# Mutating a minibinder against a DUF302 domain-containing protein

The target is a DUF302 domain-containing protein from Actinomycetota.

Target sequence: MNGPVVAEIPGSVADAARRLEQELAGKGIQLFATIDHAAGARAAGLELADEVVLVFGNPAVGTVLMQSEPAVGLDLPLRMLIWDDGGQTRVAYHDPRGLADTYGLSADTVVLDRLNGLLNGLAEALRS

Starting binder sequence: SEVERARRVWESALWEFIAFEAELILFIRAKGGPGKLTEKERRSLQRTHARLVKAEEDALAAYRAAQ

Backbone model:
């Protein structure tokens, strides 16, 4: 089992999140949710370094996969995590090709390969 | 940079292709299989698919060349 893909990116967590939102909007990729973990911690009287999850995708792409195997909906939509690691902003995501093995989606490997290309490209855009 | 611009062109072509392929799969499933498409539907979809495949392949090649 491979862990998540992780990259270091410049700027603050907030700046990186804004840039990711801009990349998604520019490509017409729907942003479903933003989960601000640090804000949640503060609301509970706790401390957490900046950390946010952006949840995004395309309903048609998700439906293709879930029609093949409904259980994959547990791991969809796609997500990217951005957090402050001791003053270094990082981004992480899971390689979606792993869904093929986990859920038996062997007929969908081309779609999953392309989704991996997209996620890698988004991470690279944040690095610039 | 030239590399970054080429990457963005490729990523846009890739997403357009991903979105189209998903819509095509769903359309064919709703019809009950590829044999249920009219000849006009089949030709139109094949033409669009071929165009998007070529666009993504050309953009990827350009990105690789820029690196």
């Amino acid at each position: 089992m491979n862990g998540p893909v992780v990259a270091e990116i410049p700027g603050s967590v907030a700046d990186a999140a804004r840039r990711l939102e801009q990349e998604l909007a520019g490509k017409g990729i729907q942003l479903f949710a933003t989960i601000d973990h640090a804000a949640g911690a503060r609301a509970a009287g706790l401390e957490l370094a900046d950390e946010v999850v952006l949840v995004f995708g395309n309903p048609a792409v998700g439906t293709v996969l879930m029609q093949s195997e409904p259980a994959v909906g547990l791991d969809l939509p796609l997500r990217m995590l951005i957090w402050d690691d001791g003053g270094q902003t990082r981004v992480a995501y899971h390689d979606p090709r792993g869904l093929a093995d986990t859920y038996g989606l062997s007929a969908d490997t081309v779609v999953l390969d392309r989704l991996n290309g997209l996620l890698n490209g988004l991470a690279e855009a944040l690095r610039s | 940079s030239e590399v970054e611009r080429a990457r963005r062109v490729w990523e846009s072509a890739l997403w357009e292709f991903i979105a189209f392929e998903a819509e095509l799969i769903l359309f064919i499933r709703a019809k009950g299989g590829p044999g249920k498409l009219t000849e006009k539907e089949r030709r139109s979809l094949q033409r669009t698919h071929a165009r998007l495949v070529k666009a993504e392949e050309d953009a990827l090649a350009a990105y690789r060349a820029a690196q």

Every structure and outcome here is a prediction, and none comes from a measurement.

1. Q: Binder L26, on the first helix, rests against target A60, T63 and V64. What does L26G do?

A: It is predicted to diminish binding greatly, so the starting design remains the baseline. No reliable bound arrangement emerges. Glycine probably costs both nonpolar contact and helix stability.

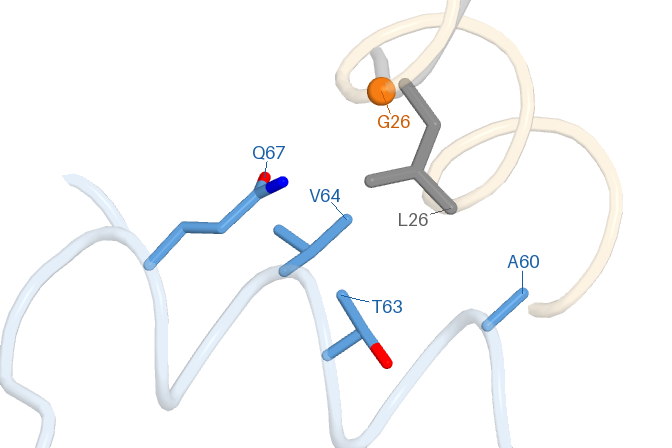
L26G beside target A60, T63, V64 and Q67, with the old side chain in gray, the new residue in orange and target residues in blue. The close-ups each come from a single predicted structure, whose polar contacts are dashed; the text goes by what most predictions agree on, which may be fewer bonds.

2. Q: Binder R8 forms a salt bridge with target E23. How does the charge reversal R8D fare?

A: It scores above the baseline and is carried forward. D8 sits near the like charge of target E23, while binder E11 gains a hydrogen bond to the backbone of target L122. These contacts do not readily explain the gain.

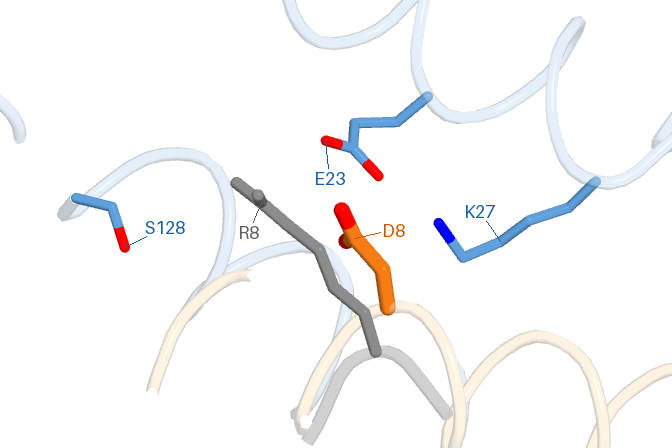
R8D with target E23, K27 and S128.

3. Q: Binder R7 lies against target E124 and A125 and hydrogen-bonds to S128. What follows from R7V?

A: The predicted effect is negative, and R7 stays. Valine makes no lasting contact with the target, probably because it lacks arginine's reach and polar tip.

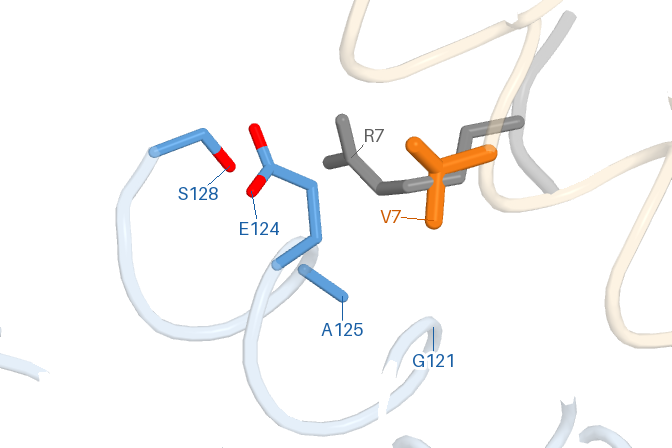
R7V with target G121, E124, A125 and S128.

4. Q: What if R7Y instead puts an aromatic ring where arginine meets target E124, A125 and S128?

A: This design scores far below the baseline and is dropped. It cannot be placed on the target with confidence. Taken with valine, this suggests that the site prefers a long, flexible, positive side chain.

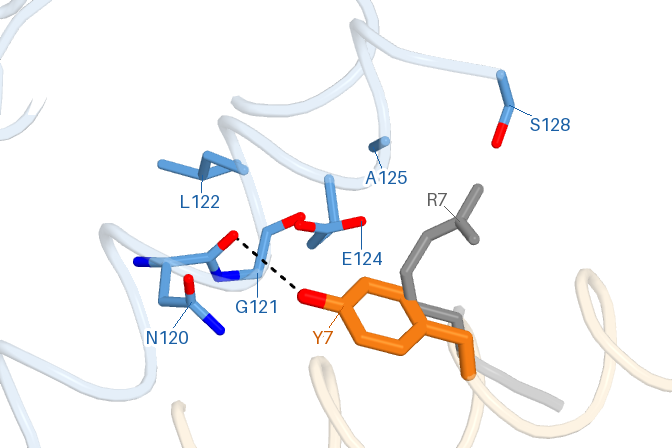
R7Y with target residues including G121, E124, A125 and S128.

5. Q: Binder E11 touches target K27 and G121, forms a salt bridge with K27, hydrogen-bonds to the L122 backbone and lies near the target's acidic E23. What is the effect of E11L?

A: It is predicted to boost binding greatly, and the baseline becomes R8D/E11L. Leucine nestles among target K27, L118, G121 and L122. Covering this largely nonpolar patch and removing a repulsion probably outweigh the lost polar bonds.

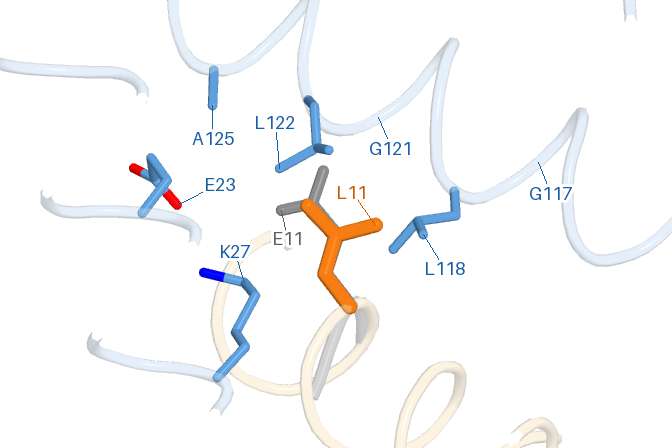
E11L with target residues including E23, K27, L118, G121 and L122.

6. Q: The binder's own E23 leans on target A60. Does shortening it with E23D matter?

A: Predicted binding is about the same, and the baseline stands. Aspartate only grazes A60, which suggests that this contact contributes little.

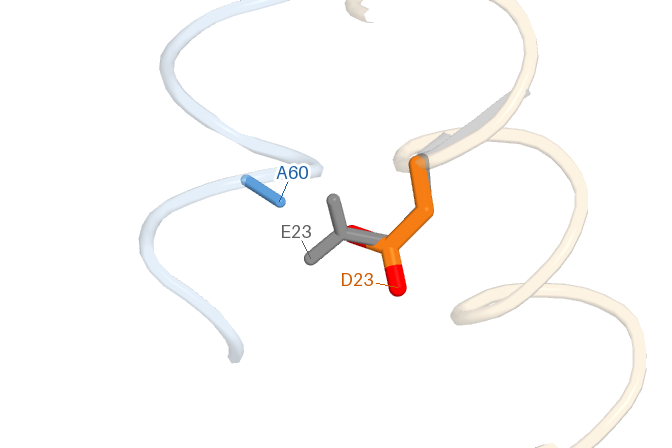
Binder mutation E23D with target A60.

7. Q: Binder E56, on the second helix, has no stable contact with the target. What comes of E56D?

A: The design scores about level with the baseline and is not kept. Aspartate retains the charge and likewise finds no steady partner on the target.

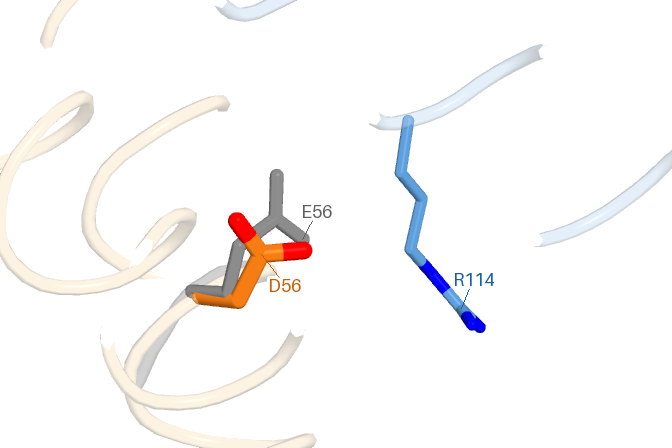
E56D with target R114.

8. Q: Binder L24 is on the first helix but makes no consistent target contact. How does L24M compare?

A: The computed effect is neutral, so leucine remains. Methionine does not engage the target either, and one nonpolar side chain seems to serve as well as the other.

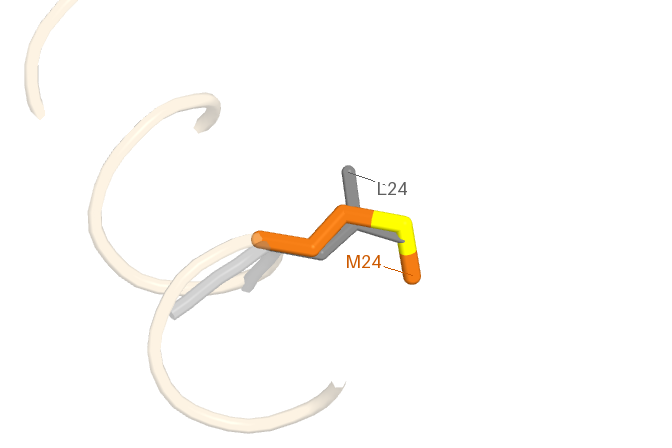
L24M, with no target residue near enough to be drawn.

9. Q: Binder F17 lies against target R114. What happens when F17Y adds a hydroxyl group?

A: Predicted binding hardly moves, and the baseline is unchanged. Tyrosine keeps the contact and adds a hydrogen bond to R114, but binder E21 loses its salt bridge to that same arginine. The two changes may cancel.

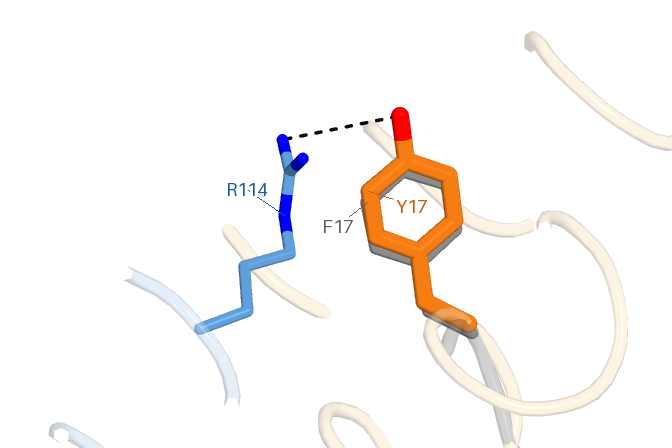
F17Y with target R114.

10. Q: Binder A22 sits against target A60 and V61. What does A22E bring?

A: It is computed to be strongly unfavorable, and alanine stays. Glutamate meets target V61, V64 and V111. Binder E23 loses touch with target A60, and binder R29 loses its hydrogen bonds to target S68 and the V64 backbone. A larger, charged group among valines probably pushes this end of the helix out of place.

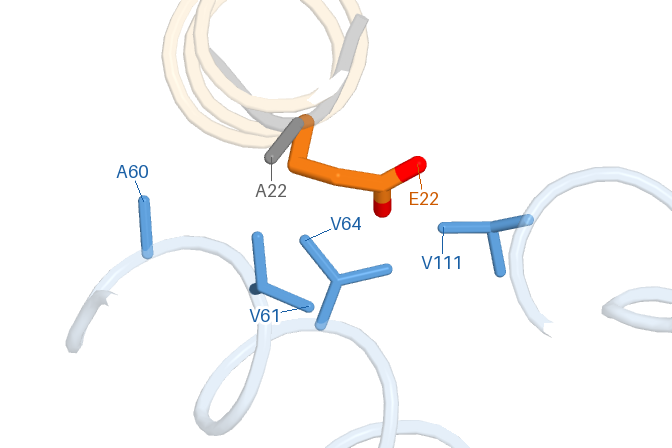
A22E with target A60, V61, V64 and V111.

11. Q: Back at binder F17, whose ring contacts target R114, how does F17L fare?

A: The design is predicted to bind more tightly, making R8D/E11L/F17L the baseline. Leucine still touches R114, and binder E21 now also rests against that arginine. Being smaller than either aromatic residue, leucine may let the charged pair settle closer together.

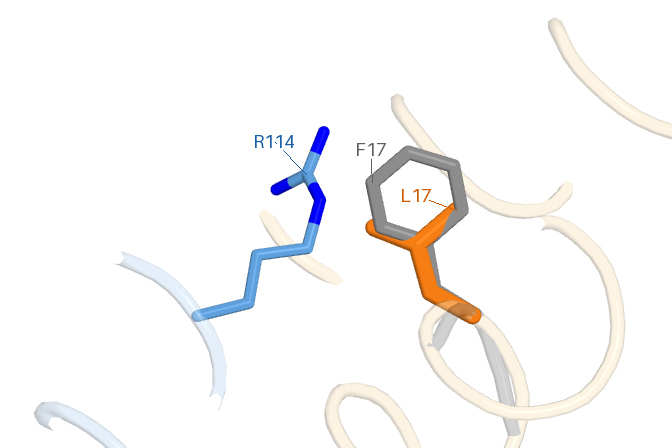
F17L with target R114.

12. Q: Binder E4 touches target S128. What is the result of E4D?

A: It scores much like the baseline and is set aside. Aspartate hydrogen-bonds to S128, but at the edge of the interface, competition from water probably leaves such a bond worth little.

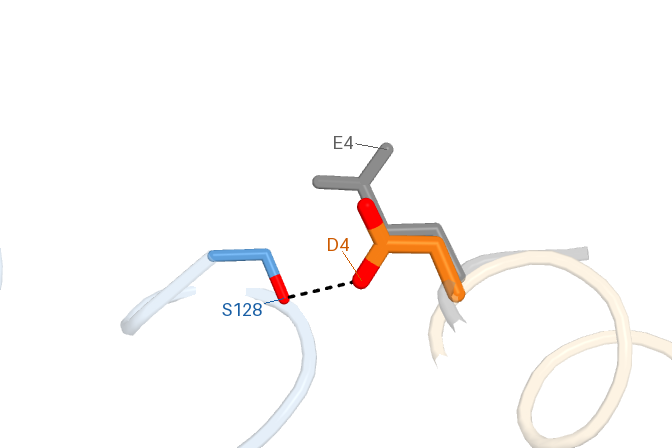
E4D with target S128.

13. Q: Binder A19 just brushes target N58. Does A19T make a difference?

A: No clear change in binding is predicted, and A19 is retained. Threonine forms a hydrogen bond with N58, a gain perhaps offset by its weaker preference for a helix.

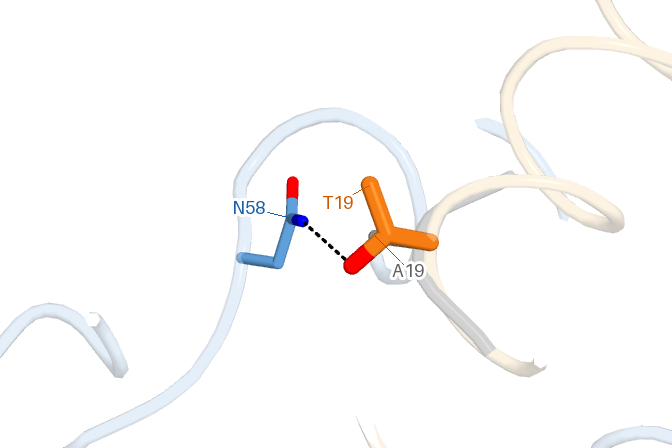
A19T with target N58.

14. Q: Binder E23 contacts target A60. What if E23I makes it nonpolar?

A: The predicted effect is negligible, and the baseline holds. Isoleucine also rests on A60. With glutamate, aspartate and isoleucine faring alike, this position appears tolerant.

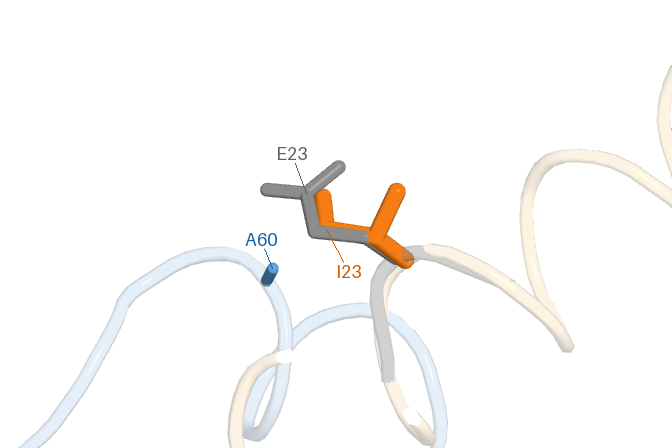
Binder mutation E23I with target A60.

15. Q: Binder I18 presses against target R114 and L115. How does the smaller side chain of I18V do?

A: It scores roughly even with the baseline and is not adopted. Valine touches target V61 and R114, so it may simply trade one nonpolar partner for another.

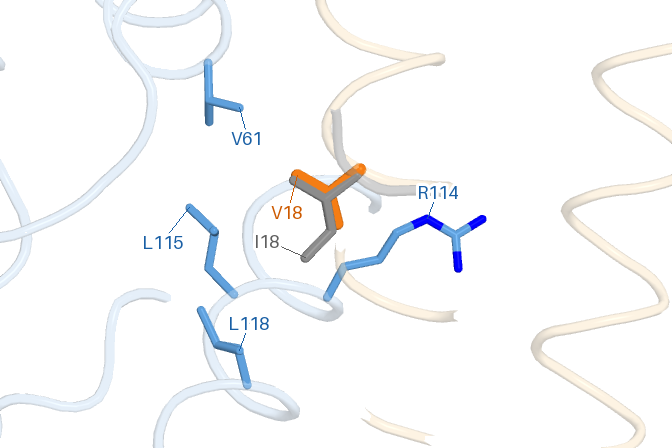
I18V with target V61, R114, L115 and L118.

16. Q: Binder V3, near the start of the first helix, has no persistent target contact. What does V3L change?

A: Computed binding stays about where it was, and valine is kept. Leucine also lacks a steady contact, which is probably why the swap matters so little.

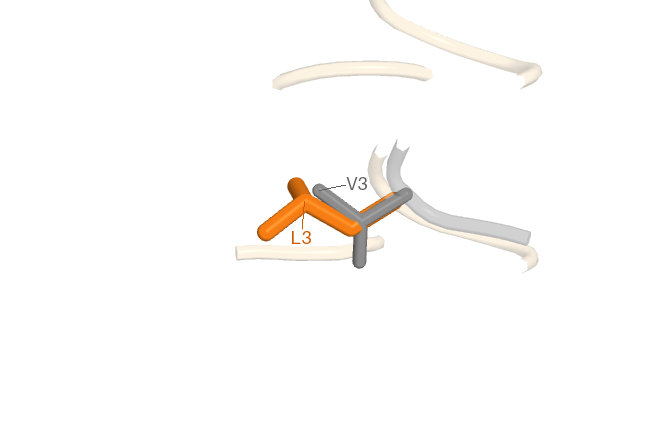
V3L, with no target residue within drawing range.

17. Q: Binder L26 covers target A60, T63 and V64. What happens with L26E?

A: The design is predicted to bind more weakly, so leucine stays. Glutamate keeps only the V64 contact and adds a hydrogen bond to target Q67. Binder I18 picks up target V61, but binder R29 loses its hydrogen bonds to target S68 and the V64 backbone. As with glycine, the likely cost is poorer nonpolar coverage of this patch.

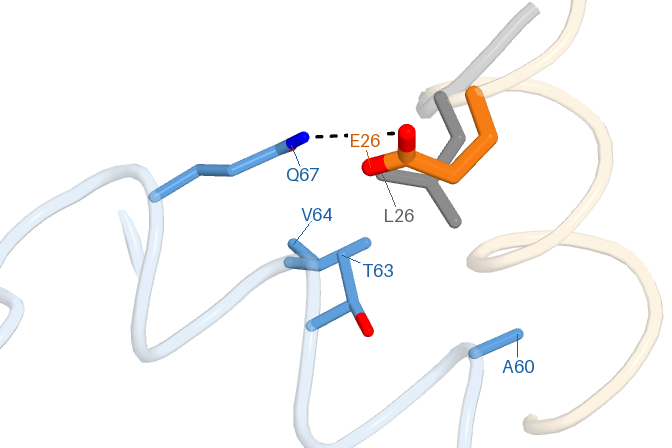
L26E with target A60, T63, V64 and Q67.

The best design overall is R8D/E11L/F17L, which is predicted to bind far more tightly than the start and has a confidently modelled interface.

Final binder sequence: SEVERARDVWLSALWELIAFEAELILFIRAKGGPGKLTEKERRSLQRTHARLVKAEEDALAAYRAAQ

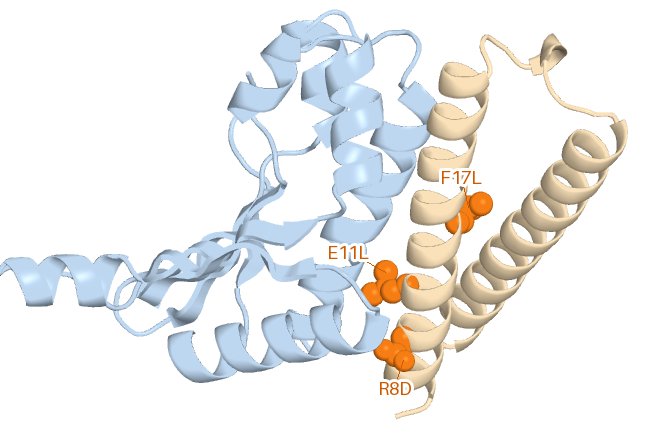
The whole final complex, with the target in pale blue, the binder in pale orange and the side chains changed by R8D/E11L/F17L as orange spheres.

The predictions favor a binder that presents one helix with a mostly nonpolar face to this target. Binder position 11 prefers leucine to glutamate against target K27, L118, G121 and L122. Position 17 prefers leucine to an aromatic ring beside target R114, which also pairs with binder E21. The target patch from A60 to V64 favors a small alanine at binder position 22 and a leucine at 26. Binder L14, W15, I18 and I25 complete the modelled nonpolar face, though of these only I18 is varied, and it tolerates valine.

Toward the ends of that face, the predictions favor polar side chains. Binder R7 reaches target E124, A125 and S128. Aspartate is preferred to arginine at binder position 8, perhaps because of its salt bridge to target K27 in the final model. Binder R29, itself never mutated, hydrogen-bonds to target Q67, S68 and the V64 backbone.

The predictions argue against glutamate at binder positions 11, 22 and 26, glycine at 26, and valine or tyrosine at 7. They show little benefit from an extra hydrogen bond at positions 4, 17 or 19, from the changes at 23, or from conservative swaps away from the interface.